# Editing a minibinder against a flatfish interleukin

At the centre of this site sat a glycine. With no side chain, it left a low patch on a target helix lined with glutamates. Our target was a flatfish (Pleuronectoidei) interleukin, and our binder had 71 residues and three helices.

Target sequence: MEHFIGISFWIATLFICLQAKNIPLEDSSIPLMRRYITCEDPESRFYAPTDVKAECMATALECIEIELKGTVKEECTGKMEYLEQAVEFFEIKRKEKCPAPTTPAACECERWPQESFGKFLDKVESLLQQDASAAAQ

Starting binder: SLREILKGLSPEQKPIAREIFRILYAALFRANRRREELRSNRGGRRSSVSVSEAELQFIYNIIIIVIELLQ

Here is the predicted structure of the unmutated complex.
């Protein structure tokens, strides 16, 4: 029950994390959110991870998940099922980056530029393309 | 909701309320994620990490109090 079970748990956790689950960019629902979700206040701003270094990629993806679940959900309206689909995509992406790392101060969500919803989605799409390219290496 | 709170605020107050919401929401999200990770054992639930309605009401109350104190 002791060392063998602990090692087996570690191996199973590592195996789940090492599975290359490159959920396709198309499953992110970005085009659907762009079309069907509207943020009525033109002053609504969202932290948009920009020019993200590899060390910040996991944190940046978490930042996007937090923004979608929090401020986007609170400040925007429309077909919210597409927001929920996008949140599920980012939950999967977050779990692909295991384990949950300590957040470096340089990667804090609040250090990224704040953008309108449309530009936020543009930056998110660029980040996902960057992440897909890194995974292809 | 945050949207309703923002409607009653001046243009100078809105960024403050948004920032408080983000900070508290992110902190609660990360705390809930950490709790879920610690409870993730054999047969762990695959539920999504979220901030509850009670936690959201706590955030809204804090925002209202801070805005009133700053006036």
């Amino acid at each position: 029950m002791e060392h063998f079970i602990g090692i087996s748990f570690w191996i199973a956790t590592l195996f789940i994390c090492l599975q290359a689950k490159n959920i396709p960019l198309e499953d992110s629902s970005i085009p659907l959110m762009r079309r069907y979700i509207t943020c009525e206040d033109p002053e609504s701003r969202f932290y948009a991870p920009t020019d993200v270094k590899a060390e910040c990629m996991a944190t940046a993806l978490e930042c996007i998940e937090i923004e979608l679940k929090g401020t986007v959900k609170e400040e925007c309206t429309g077909k919210m099922e597409y927001l929920e689909q996008a949140v599920e995509f980012f939950e999967i992406k977050r779990k692909e980056k295991c384990p949950a790392p300590t957040t470096p101060a340089a990667c804090e969500c609040e250090r990224w530029p704040q953008e309108s919803f449309g530009k936020f989605l543009d930056k998110v799409e660029s980040l996902l393309q960057q992440d897909a390219s890194a995974a292809a290496q | 909701s945050l949207r309703e709170i923002l409607k009653g605020l001046s243009p100078e107050q809105k960024p403050i309320a948004r920032e408080i919401f983000r900070i508290l929401y992110a902190a609660l999200f990360r705390a809930n994620r950490r709790r879920e990770e610690l409870r993730s054992n054999r047969g762990g639930r695959r539920s999504s990490v979220s901030v509850s309605e009670a936690e959201l009401q706590f955030i809204y109350n804090i925002i209202i109090i801070v805005i009133e104190l700053l006036q």

Every structure here was predicted, and every verdict on binding was computed from those structures rather than measured. Each step edited the best design so far, the incumbent.

## Step 1: L56K

The binder was first modified through L56K, and its predicted affinity held steady. On helix 3, leucine had grazed the target's E74. Lysine made a salt bridge there, perhaps too exposed to water to add much.

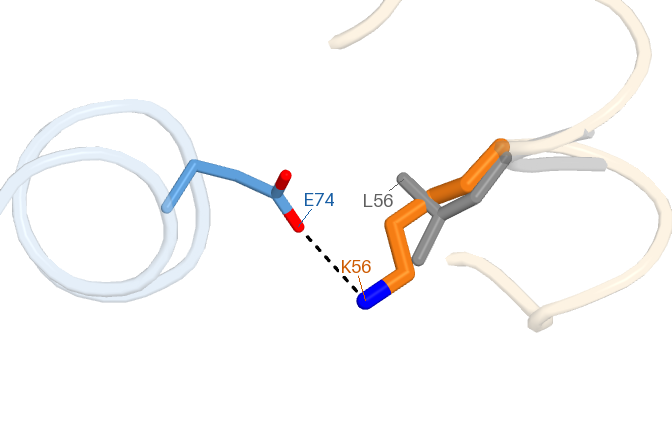
L56K beside target E74, with the old side chain gray, the new one orange and target residues blue. The close-ups each come from a single predicted structure, whose polar contacts are dashed; the discussion ignores those that don't recur across predictions.

## Step 2: Y25N

Swapped into the incumbent, Y25N impaired predicted binding. This helix 2 tyrosine had covered the target's I66, K69 and central glycine, G70, and hydrogen-bonded to the K69 backbone. Asparagine scarcely reached the patch, suggesting that it needed a broad side chain.

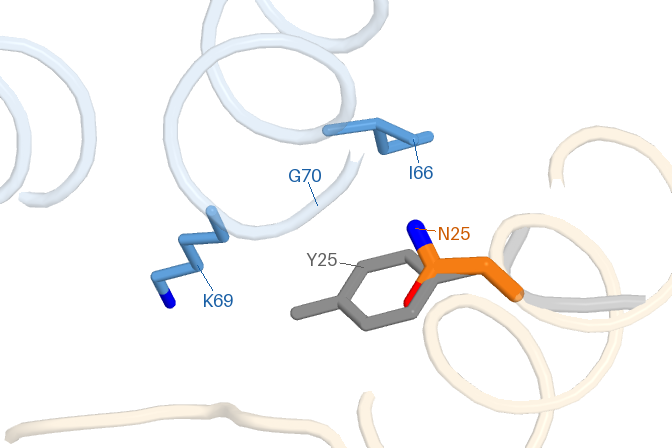
Y25N against target I66, K69 and G70.

## Step 3: R18Y

The prediction for R18Y read: strongly affinity-reducing. From helix 2, arginine had formed salt bridges with the target's D41 and E75. The variant could not be placed reliably, plausibly because a neutral ring could not replace that charge.

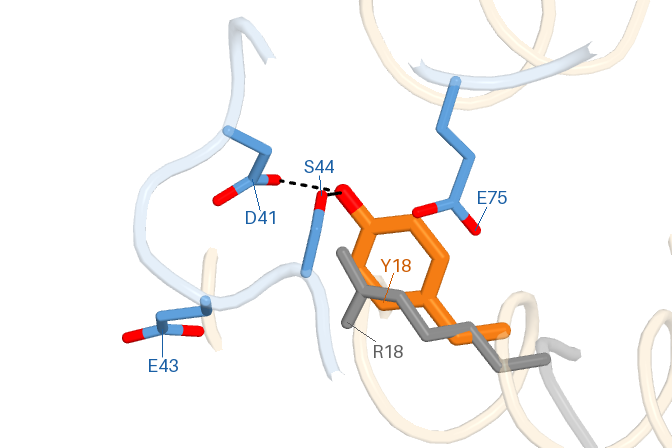
R18Y near target D41, E43, S44 and E75.

## Step 4: K14E + R30Y + S40E

With K14E + R30Y + S40E, the modelled complex seemed far more loosely bound. On helix 2, K14 and R30 had paired with the target's D41 and E62, while S40 hardly made contact. No dependable pose emerged. A more negative binder may have suited this acidic surface poorly.

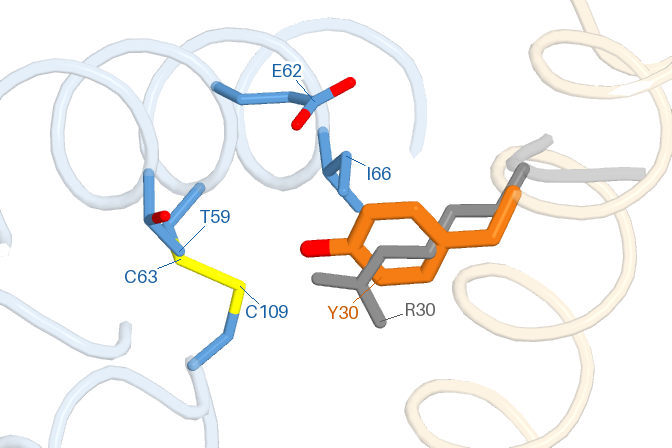
R30Y near target E62, I66 and C109.

## Step 5: R3K + R18K + E37Q

Once R3K + R18K + E37Q was engineered in, the binder became a far looser predicted partner. R3, on helix 1, had rested against target E75 and T77, while the binder's E37 was peripheral. Lysine may have failed to reproduce R18's bridges, but with combined edits and an uncertain pose, that remained a guess.

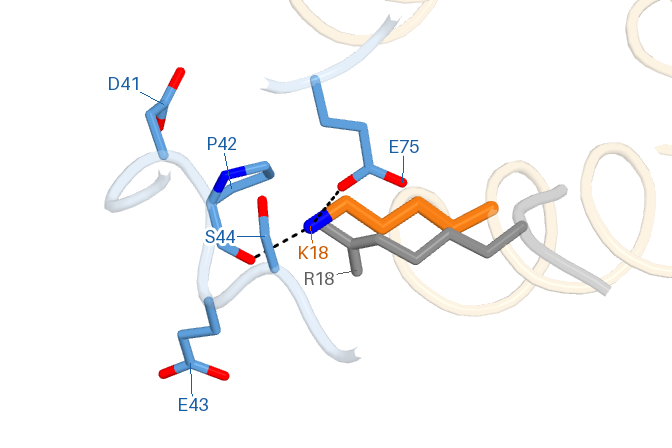
R18K near target D41 and E75.

## Step 6: K14Y + E19Y + Y25V

Following K14Y + E19Y + Y25V, predicted binding was sharply reduced. These helix 2 edits removed the side chains that had paired with target D41, hydrogen-bonded to target Y47 and covered the glycine patch. No convincing complex formed, and the blame could not be divided.

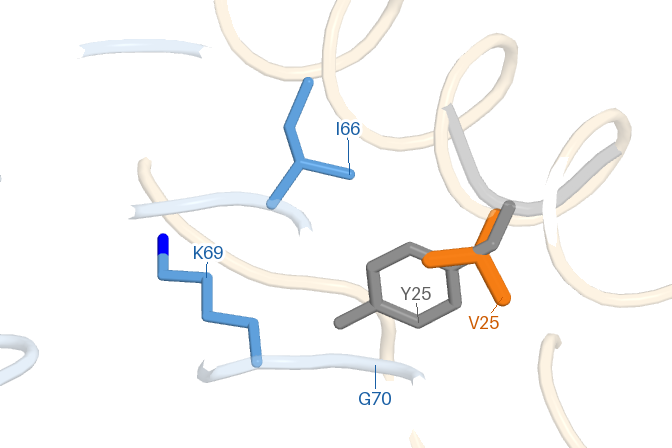
Y25V against target I66, K69 and G70.

## Step 7: R22N

The next modification came through R22N, and computed affinity fell steeply. From helix 2, arginine had bridged to the target's E67, hydrogen-bonded to its R45 backbone and leaned on its Y47 and T71. Asparagine gave no reliable pose, probably for lack of both reach and charge.

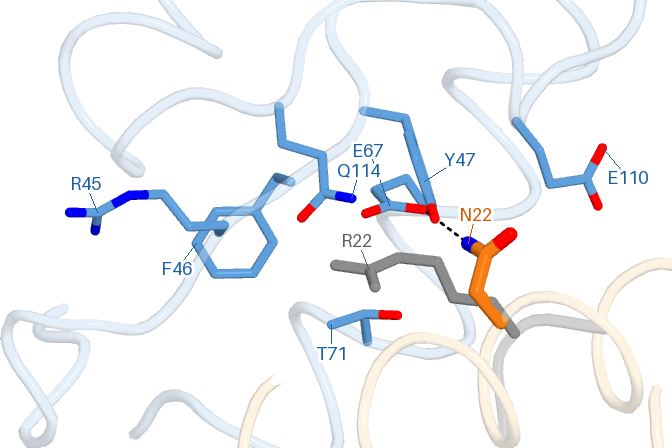
R22N among target R45, Y47, E67 and T71.

## Step 8: R22K

Introduced into the incumbent, R22K boosted predicted binding. Lysine kept the contacts with target R45, Y47 and E67, and hydrogen-bonded to T71, against which the binder's F21 no longer rested. Its compact charged tip apparently fitted this polar pocket better. R22K was carried forward.

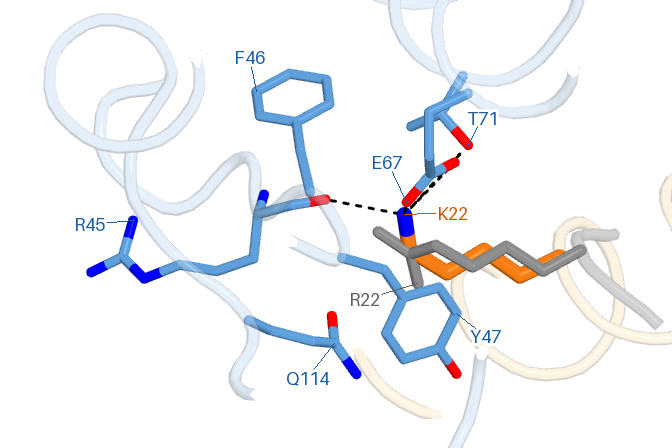
R22K among target R45, Y47, E67 and T71.

## Step 9: R45E + L56M + L69A

The computed verdict on R45E + L56M + L69A was strongly affinity-reducing. The binder's loop residue R45 and helix 3 residue L69 had made no lasting target contact, and L56 only a glancing one. Those contacts did not explain why the variant had no trustworthy pose.

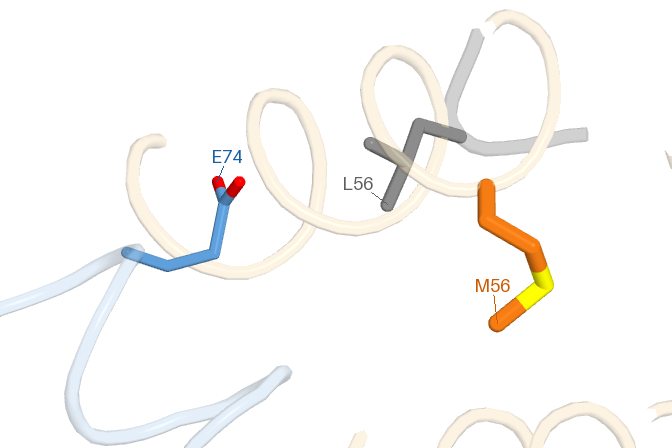
L56M beside target E74.

## Step 10: K7H

With K7H, the modelled complex seemed just as tightly bound. Neither side chain at this helix 1 position engaged the target consistently, and the incumbent stayed.

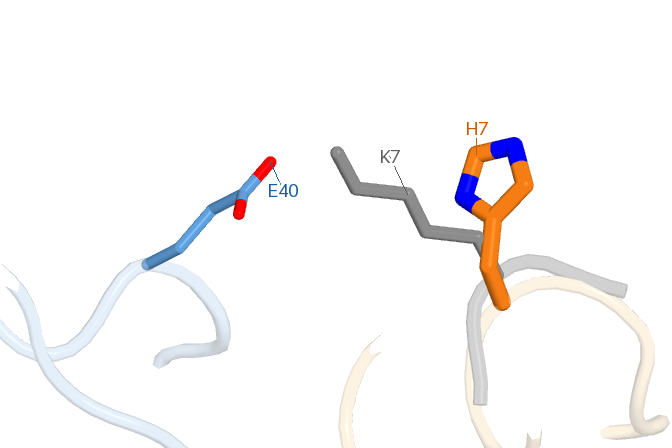
K7H near target E40.

## Step 11: F29D

When F29D was built in, the binder remained an equally good predicted partner. On helix 2, phenylalanine had lain across target E62, E65, I66 and K69. Aspartate instead formed a salt bridge with K69, which lost its hydrogen bond to the binder's V49 backbone and now lay near the like-charged binder R33. Gains and losses seemingly cancelled, and F29 stayed.

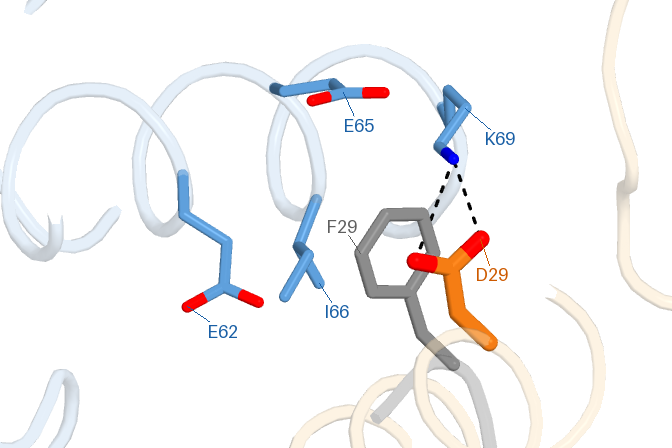
F29D against target E62, E65, I66 and K69.

## Step 12: F29H + R30N + R33H

After F29H + R30N + R33H, computed binding was reduced. Along helix 2, H29 still touched target I66 and K69, hydrogen-bonding to the latter, and N30 made little contact. H33 kept touching target R94 but lacked arginine's salt bridge to E62. Lost positive charge was a plausible cause, though no edit was isolated.

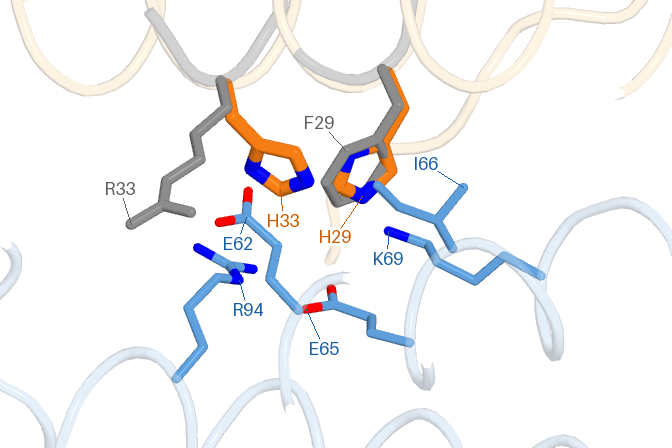
F29H + R33H near target E62, I66, K69 and R94.

## Step 13: R18M + F29L + Y60L

The binder was next altered through R18M + F29L + Y60L, and its predicted affinity plunged. Gone were R18's charge, F29's ring and the helix 3 tyrosine that had hydrogen-bonded to target E74. The unresolved pose echoed earlier R18 replacements, although any of these edits could have contributed.

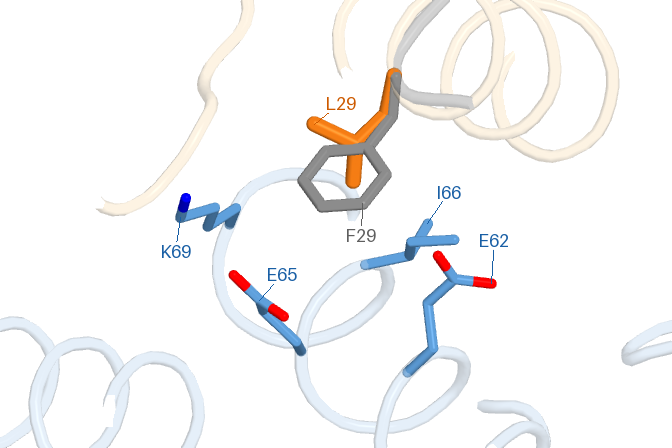
F29L near target E62, E65, I66 and K69.

## Step 14: R18L + F21L + V49A

Placed in the incumbent, R18L + F21L + V49A severely impaired modelled binding. F21, on helix 2, had covered target G70 and E74, while loop residue V49 had bonded to target K69 through its backbone. No firm pose was found, and losing R18's bridges was again one suspect.

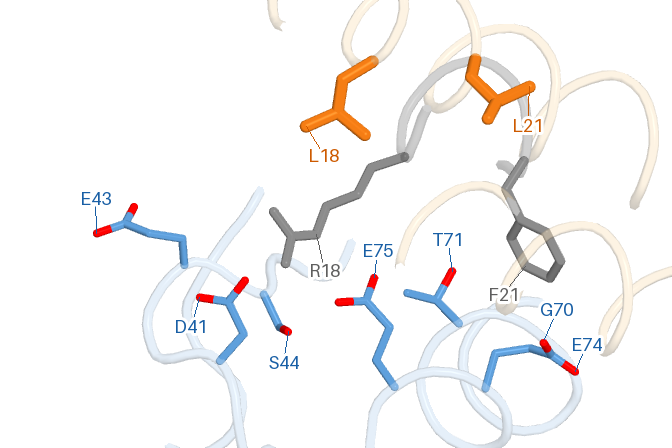
R18L + F21L near target D41, G70, E74 and E75.

## Step 15: Y25F + S47G + Y60L

The prediction for Y25F + S47G + Y60L read: affinity-neutral. F25 still covered the glycine patch without tyrosine's hydrogen bond, suggesting that the ring mattered most. L60 let go of target E74, but the binder's L56 settled against it, and the loop's G47 backbone bonded to target K95, possibly compensating. None of these edits was kept here.

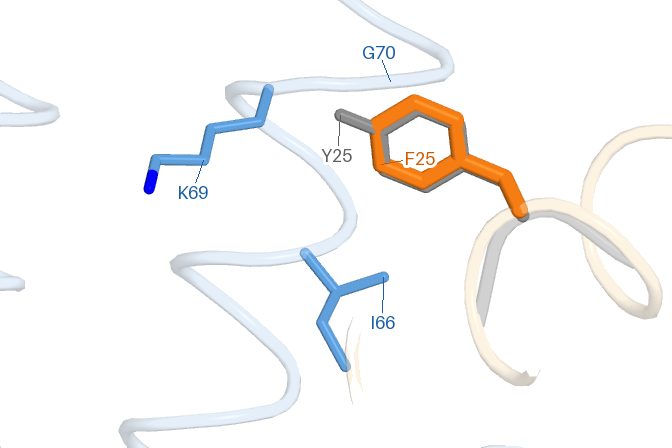
Y25F against target I66, K69 and G70.

## Step 16: R46E + S47G + L70M

With R46E + S47G + L70M, the modelled complex seemed more tightly bound. In the binder's loop, R46 had merely brushed target K95. Glutamate lay against that lysine, made a backbone hydrogen bond to it and formed a salt bridge with target R94.

The binder's G47 only skimmed K95, and M70 on helix 3 had no steady contact. Charge reversal beside this basic patch was therefore the likeliest explanation, though untested alone. All three edits were carried forward.

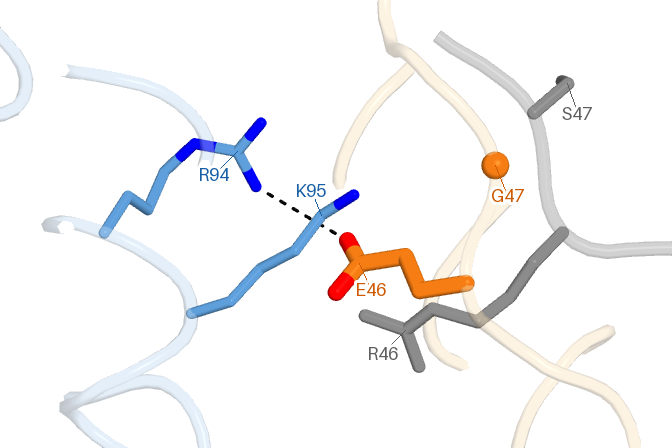
R46E + S47G beside target R94 and K95.

## Step 17: K22N + R30E + R33I

Once K22N + R30E + R33I was engineered in, the binder was expected to be a far looser partner. Helix 2 lost the charges that had paired with target E67 and E62, and gained an acid that may have repelled E62. The variant could not be placed with confidence.

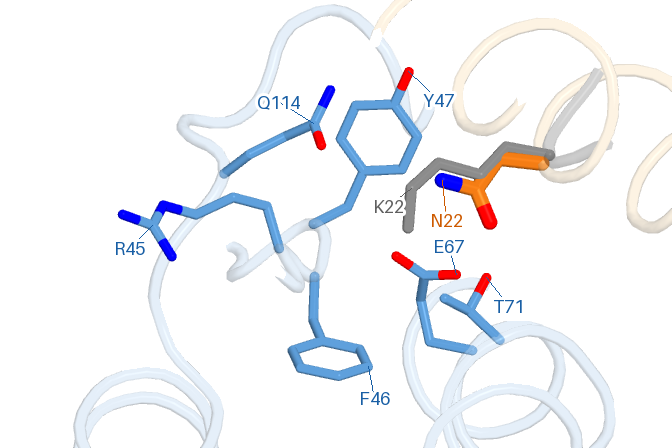
K22N among target R45, Y47, E67 and T71.

## What this target wanted

The best design carried R22K + R46E + S47G + L70M. It had a confidently modelled interface and was predicted to bind far better than the start.

Final binder: SLREILKGLSPEQKPIAREIFKILYAALFRANRRREELRSNRGGREGSVSVSEAELQFIYNIIIIVIELMQ

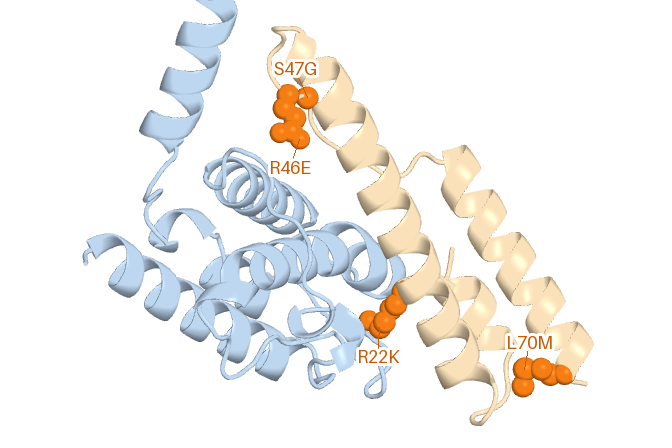
The final complex, with the target pale blue, the binder pale orange and side chains that differ from the start as orange spheres.

So what should we take away? The predictions favored long, positive side chains along binder helix 2, facing the target's acids: arginine at 18 for D41 and E75, lysine at 22 for E67, and probably arginines at 30 and 33 for E62. Between them, they favored an aromatic ring at binder position 25, lying with F21 over target G70. Where the target turned basic, at R94 and K95, they appeared to favor glutamate at binder position 46.

Binder positions 7, 29 and 56 each tolerated a substitution, and a new salt bridge did not guarantee a predicted gain. The models argued against short, neutral side chains at 22 or 25, against stripping positive charge from helix 2, and against replacing R18, since every variant without it fared far worse.